# Side-chain replacements in a nanobody modelled against a molybdopterin synthase subunit

The surface covered by the nanobody (VHH) was a largely hydrophobic patch of β-strands, bordered by charged side chains and by loops, including the C-terminal tail. It belonged to the molybdopterin synthase sulfur carrier subunit from Pseudomonadota. All structures and outcomes below were computed from a structural model and, although plausible, have not been checked by measurement.

Target sequence: MIRVLYFAALADQAGRHEEWLTPEPSDTAQQLYERLAQQRGLRLSRRQLRVAINEQFADWSDVLRAGDQVAFLPPMSGG

Starting nanobody: QLQLVESGGGLVQAGGSMRLSCAASGTISDNDVGWHRQAPGKQRELVARIFLPFKYLDDSVKGRFTISRDNTKNTVYLQMNSLKVEDTAVYYCAASDDIGLLDDEDDYAYWGQGTQVTVSS

Residues were numbered sequentially along each chain, without an antibody scheme. In the starting model, binder F54 in CDR2 lay against target F7, A52, E55, F57, A71 and L73, while binder K55 formed backbone-to-backbone hydrogen bonds with target E55 and F57. CDR3 reached target R50, F57 and L73. Every replacement was made in the binder, and each mutant was compared with the parent, meaning the best design up to that point.

## 1. Position 101

Predicted affinity fell on replacement of L to S at position 101. The leucine had rested against target R50, F57 and L73, and the mutant could not be placed reliably. A small, polar serine probably left this mostly nonpolar patch uncovered.

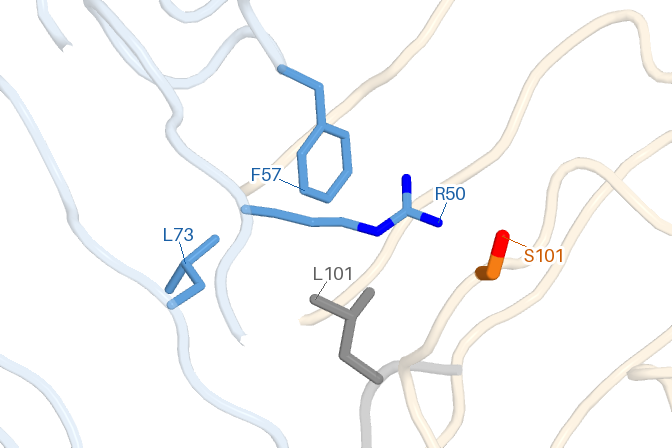
L to S at position 101, overlaid on the parent's pose, with the old side chain gray, the new one orange and target R50, F57 and L73 blue. The close-ups each come from a single predicted structure, whose polar contacts are dashed; a bond that most other predictions lack is treated as absent in the text.

## 2. Positions 52 and 100

With L to K at position 52 and G to L at position 100, predicted affinity rose sharply, and this mutant became the parent. Binder K52 grazed target M76, whereas the leucine had made no lasting contact. Position 100 exchanged a marginal touch on target M76 for a backbone hydrogen bond to target R50.

The pose also shifted. Binder F51 gained packing on target F57, and binder D98 met target P75 and hydrogen-bonded to the M76 backbone. Binder L101 left target F57, and the binder D103 backbone released target R50. The gain may have come from this reseating, but neither replacement was tested alone.

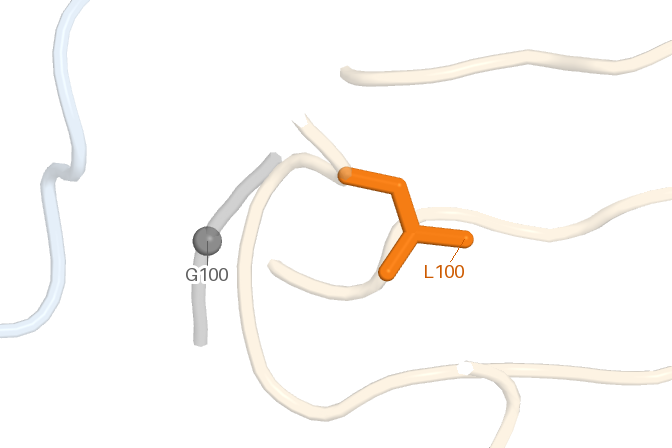
G to L at position 100, with the earlier binder overlaid on the mutant's pose.

## 3. Positions 98 and 100

The replacements D to Q at position 98 and L to T at position 100 decreased predicted affinity. Binder D98 had packed against target P75, M76 and S77 and hydrogen-bonded to M76 and S77, whereas glutamine only skimmed them. A short carboxylate probably suited the tail's hydrogen-bond donors better. Binder T100 kept the backbone bond to target R50, and new contacts from binder D30 to target G78 and binder F51 to target S77 did not compensate.

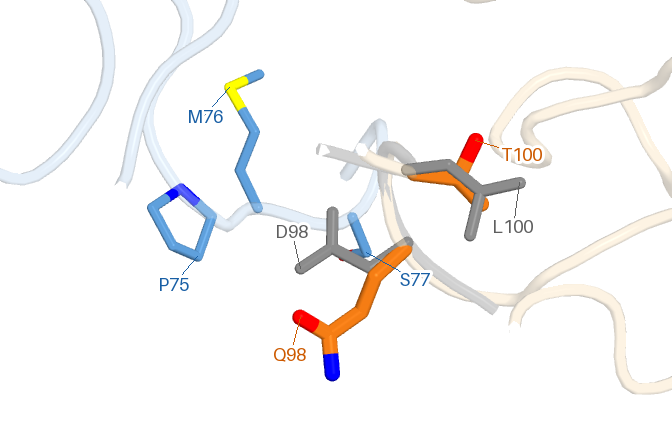
D to Q at position 98 and L to T at position 100, with target P75, M76 and S77.

## 4. Position 103

The modelled interface deteriorated greatly with D to G at position 103. The aspartate's salt bridge to target R50 disappeared, although the binder L101 backbone gained a hydrogen bond to that arginine. Binder F51 also left target F57, and binder D98 lost its packing on target P75 and its bond to M76. Both the missing charge and a more flexible CDR3 may have contributed.

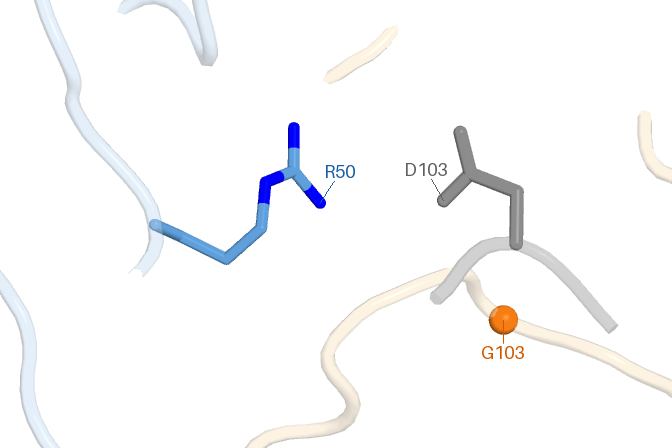
D to G at position 103, with target R50.

## 5. Positions 53 and 56

Combining P to Q at position 53 with Y to A at position 56 increased predicted affinity, and both were carried forward. Position 53 still lay against target E55 and position 56 against target F57, so the contacts did not explain the gain. They did indicate that touching F57 from position 56 required no aromatic ring.

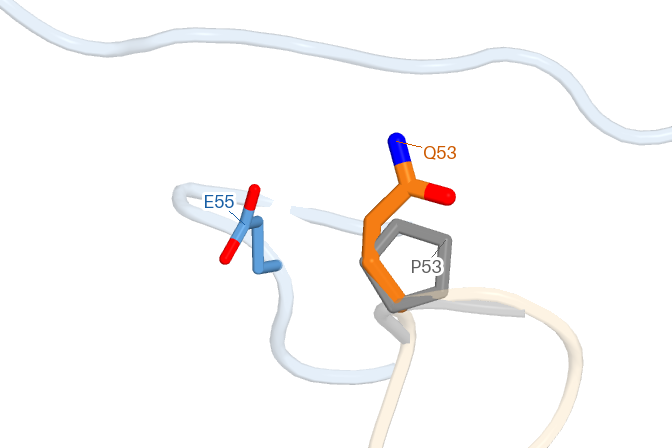
P to Q at position 53, with target E55.

## 6. Positions 100 and 101

For L to I at position 100 with L to T at position 101, predicted affinity fell steeply. In the parent, the binder L100 backbone bonded to target R50, and binder L101 now lay against target Q48 and L49. The mutant had no dependable pose. Both new residues were β-branched and may have strained the loop, and threonine also offered less nonpolar surface.

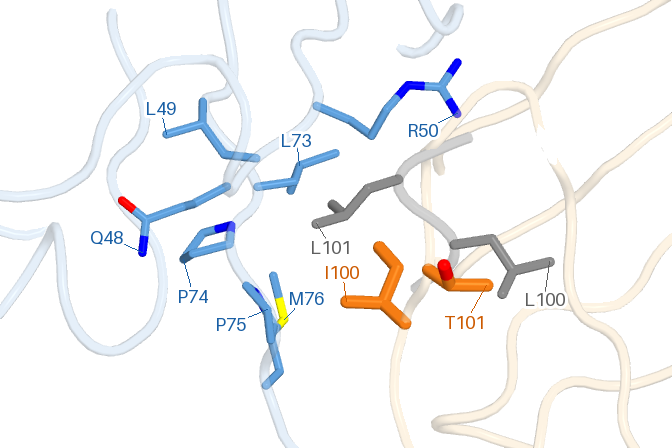
L to I at position 100 and L to T at position 101, overlaid on the parent's pose, with target Q48 to R50 and L73 to M76.

## 7. Positions 56 and 97

The mutant carrying A to W at position 56 and D to Q at position 97 showed a large decrease in predicted affinity. Tryptophan still touched target F57, and position 97 made no stable contact before or after. However, the pose moved, and binder D98 lost its hold on target P75 and M76 while binder I99 gained contact with M76. The bulky indole may have displaced the nanobody, though an indirect effect of position 97 remained possible.

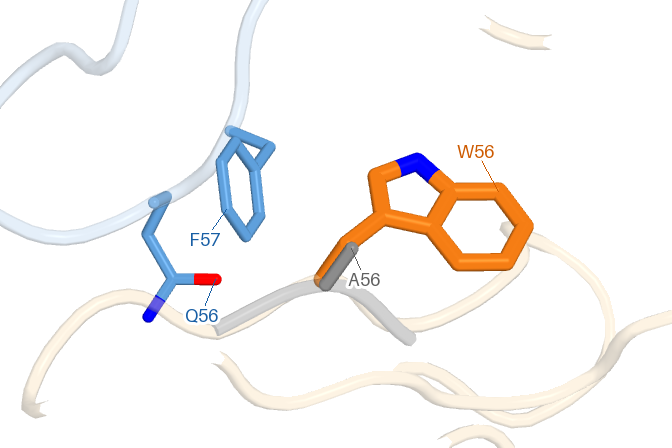
A to W at position 56, with target Q56 and F57.

## 8. Positions 49 and 55

After R to W at position 49 and K to E at position 55, the modelled interface deteriorated severely. Binder R49 had packed against target F57 despite lying near the like-charged target R50, and binder K55 had paired with the target backbone. No convincing pose remained. Tryptophan may have been too bulky, or the new glutamate may have been repelled by target E55.

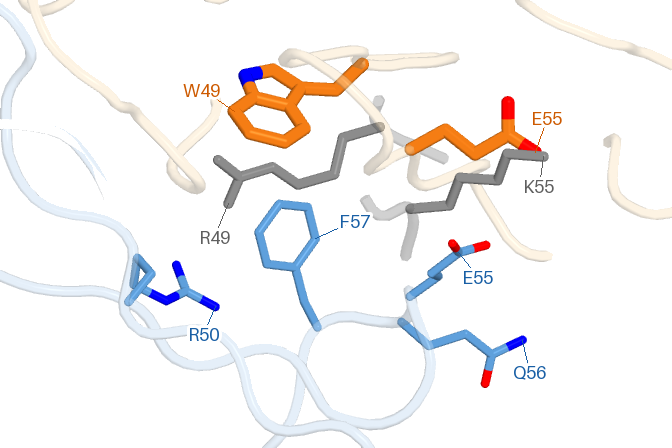
R to W at position 49 and K to E at position 55, with target R50, E55, Q56 and F57.

## 9. Position 55

Predicted affinity was essentially unchanged by K to H at position 55, and the parent was retained. Histidine preserved the backbone pairing with target E55 and F57. It also added a hydrogen bond to the E55 backbone and packing against target Q56, without evident benefit.

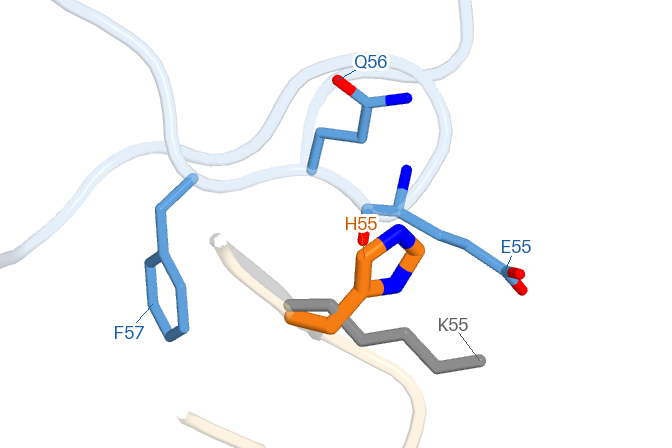
K to H at position 55, with target E55, Q56 and F57.

## 10. Position 102

The replacement L to E at position 102 improved the modelled interface and gave a new parent. The leucine had made no persistent contact, whereas glutamate lightly brushed target R50, and binder K52 gained packing against target F7. Extra negative charge near the arginine plausibly helped, although no salt bridge from E102 was seen.

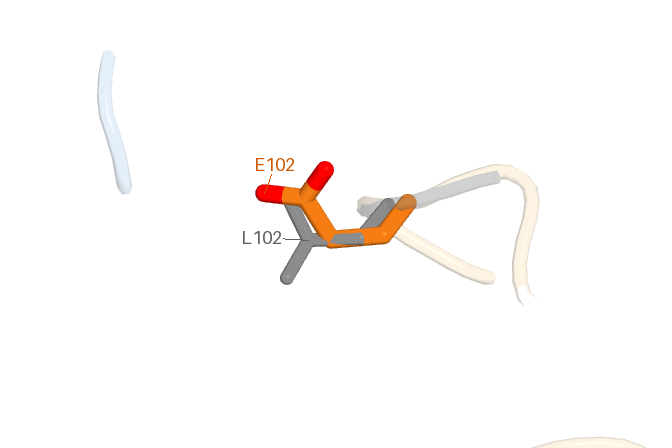
L to E at position 102 of the binder.

## 11. Positions 99 and 103

Together, I to V at position 99 and D to Y at position 103 caused a large fall in predicted affinity. Binder I99 had spanned target R50, F57 and L73, but the shorter valine reached only F57. Tyrosine gave up the salt bridge to target R50 and found no steady partner. Either loss could have been responsible.

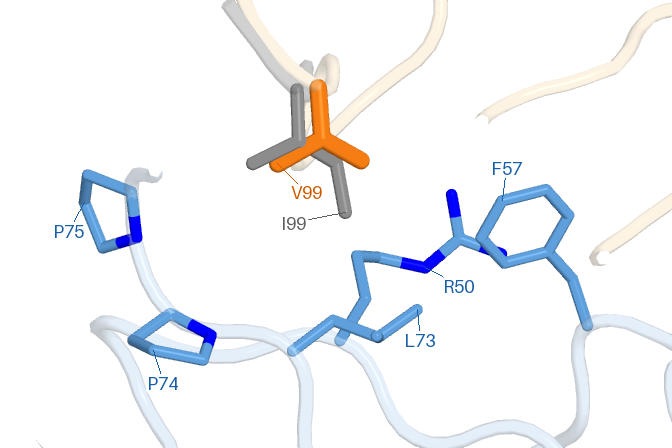
I to V at position 99, with target R50, F57 and L73 to P75.

## 12. Positions 49 and 99

Predicted affinity decreased strongly with R to I at position 49 and I to F at position 99. Both original residues had rested on target F57, and the model could not settle on a placement for the mutant. Removing a positive charge near target R50 was therefore not enough, perhaps because the new shapes fitted poorly around F57.

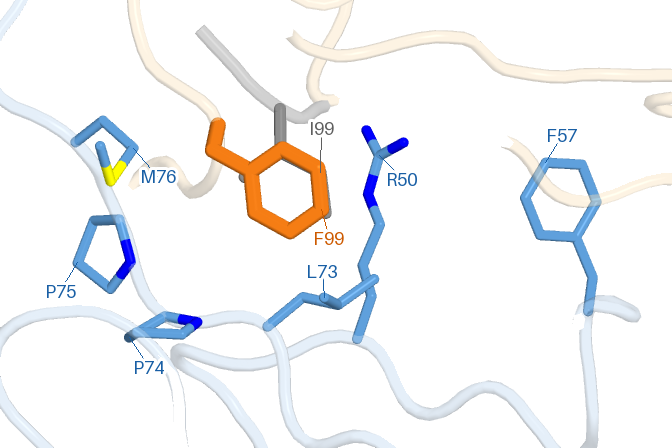
I to F at position 99, with target R50, F57 and L73 to M76.

## 13. Positions 98 and 99

When D to A at position 98 accompanied I to V at position 99, the modelled interface deteriorated markedly. No reliable pose emerged. Alanine could not supply the aspartate's hydrogen bonds to target M76 and S77, and valine offered less bulk to target R50, F57 and L73, so neighbouring anchors were probably weakened together.

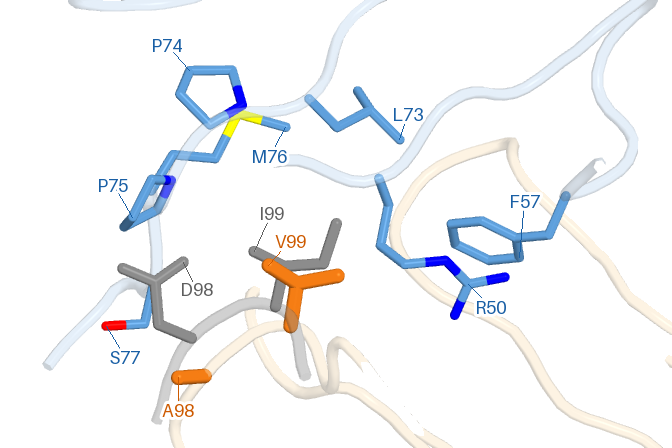
D to A at position 98 and I to V at position 99, with target R50, F57 and L73 to S77.

## 14. Positions 51 and 101

A steep fall in predicted affinity followed F to Y at position 51 and L to K at position 101. Binder F51 had contacted target F57 and M76, and binder L101 had contacted target Q48 and L49. The mutant's placement was uncertain. Burying a hydroxyl or a charge at these packing sites may have been costly.

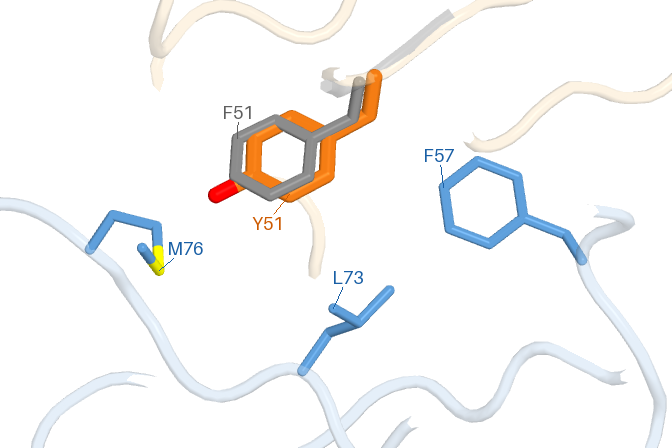
F to Y at position 51, with target F57, L73 and M76.

## 15. Positions 53 and 103

With Q to R at position 53 and D to R at position 103, predicted affinity held roughly steady, and neither was kept. Binder R53 added a salt bridge to target E55, while position 103 lost its bridge to target R50 and binder K52 left target F7. The new bridge may have offset these losses, which would explain the contrast with mutants 4 and 11.

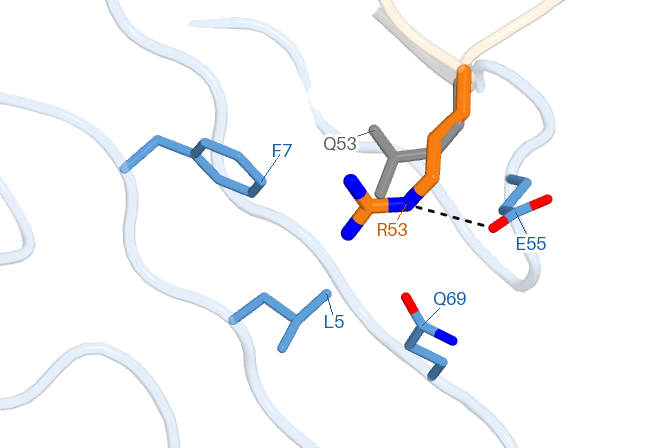
Q to R at position 53, with target L5, F7, E55 and Q69.

## 16. Position 55

The replacement K to T at position 55 left the modelled interface much the same, and the parent stood. Threonine paired with the backbone of target E55 and F57 just as lysine and histidine had, suggesting that this position acted mainly through its main chain.

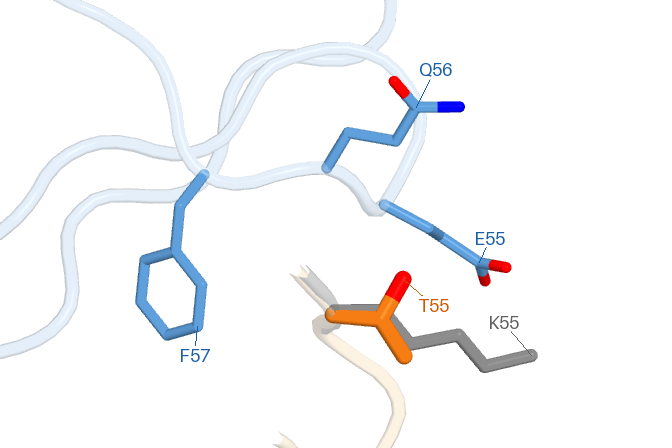
K to T at position 55, with target E55, Q56 and F57.

## 17. Positions 51 and 98

Pairing F to I at position 51 with D to P at position 98 greatly decreased predicted affinity. The mutant could not be positioned with confidence. It lacked both the ring that had met target F57 and M76 and the carboxylate that had held the target's tail, and either absence may have mattered.

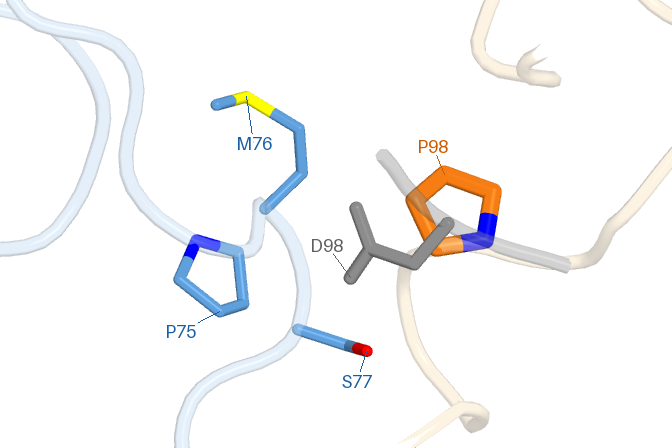
D to P at position 98, overlaid on the parent's pose, with target P75, M76 and S77.

## The resulting design and what the predictions favored

Mutant 10 was the best design overall, with a confidently modelled interface and predicted affinity far above that of the start. It carried L to K at position 52, P to Q at position 53, Y to A at position 56, G to L at position 100 and L to E at position 102.

Final nanobody: QLQLVESGGGLVQAGGSMRLSCAASGTISDNDVGWHRQAPGKQRELVARIFKQFKALDDSVKGRFTISRDNTKNTVYLQMNSLKVEDTAVYYCAASDDILLEDDEDDYAYWGQGTQVTVSS

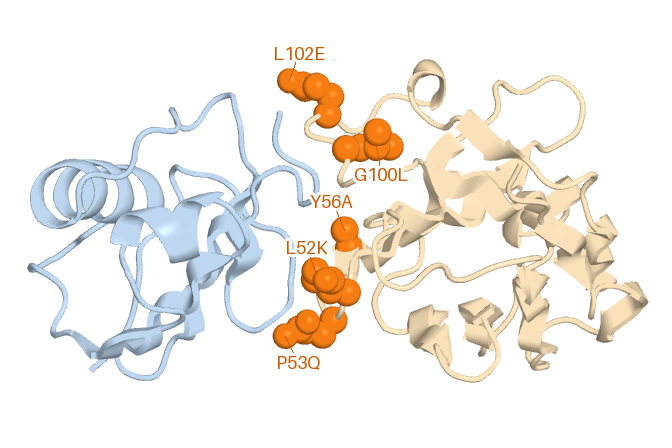
The whole final complex, with the target pale blue, the binder pale orange and side chains that differ from the start as orange spheres.

In CDR2, the predictions favored backbone pairing at position 55, where lysine, histidine and threonine served equally. Binder F54, never replaced, covered the hydrophobic strands, with K52 against target F7 and M76 and Q53 against target E55. Binder R49, F51 and a small A56 surrounded target F57.

In CDR3, they favored aspartate at position 98 for the target's tail, isoleucine at 99 for the patch at target R50, F57 and L73, leucines at 100 and 101, and acidic residues at 102 and 103 near target R50.

They disfavored serine at position 101 and loss of the binder D103 salt bridge without a compensating contact. On the less direct evidence of paired replacements, they also argued against replacing binder R49, F51, D98 or I99, and against tryptophan at position 56, β-branching at 100 or other polar side chains at 101.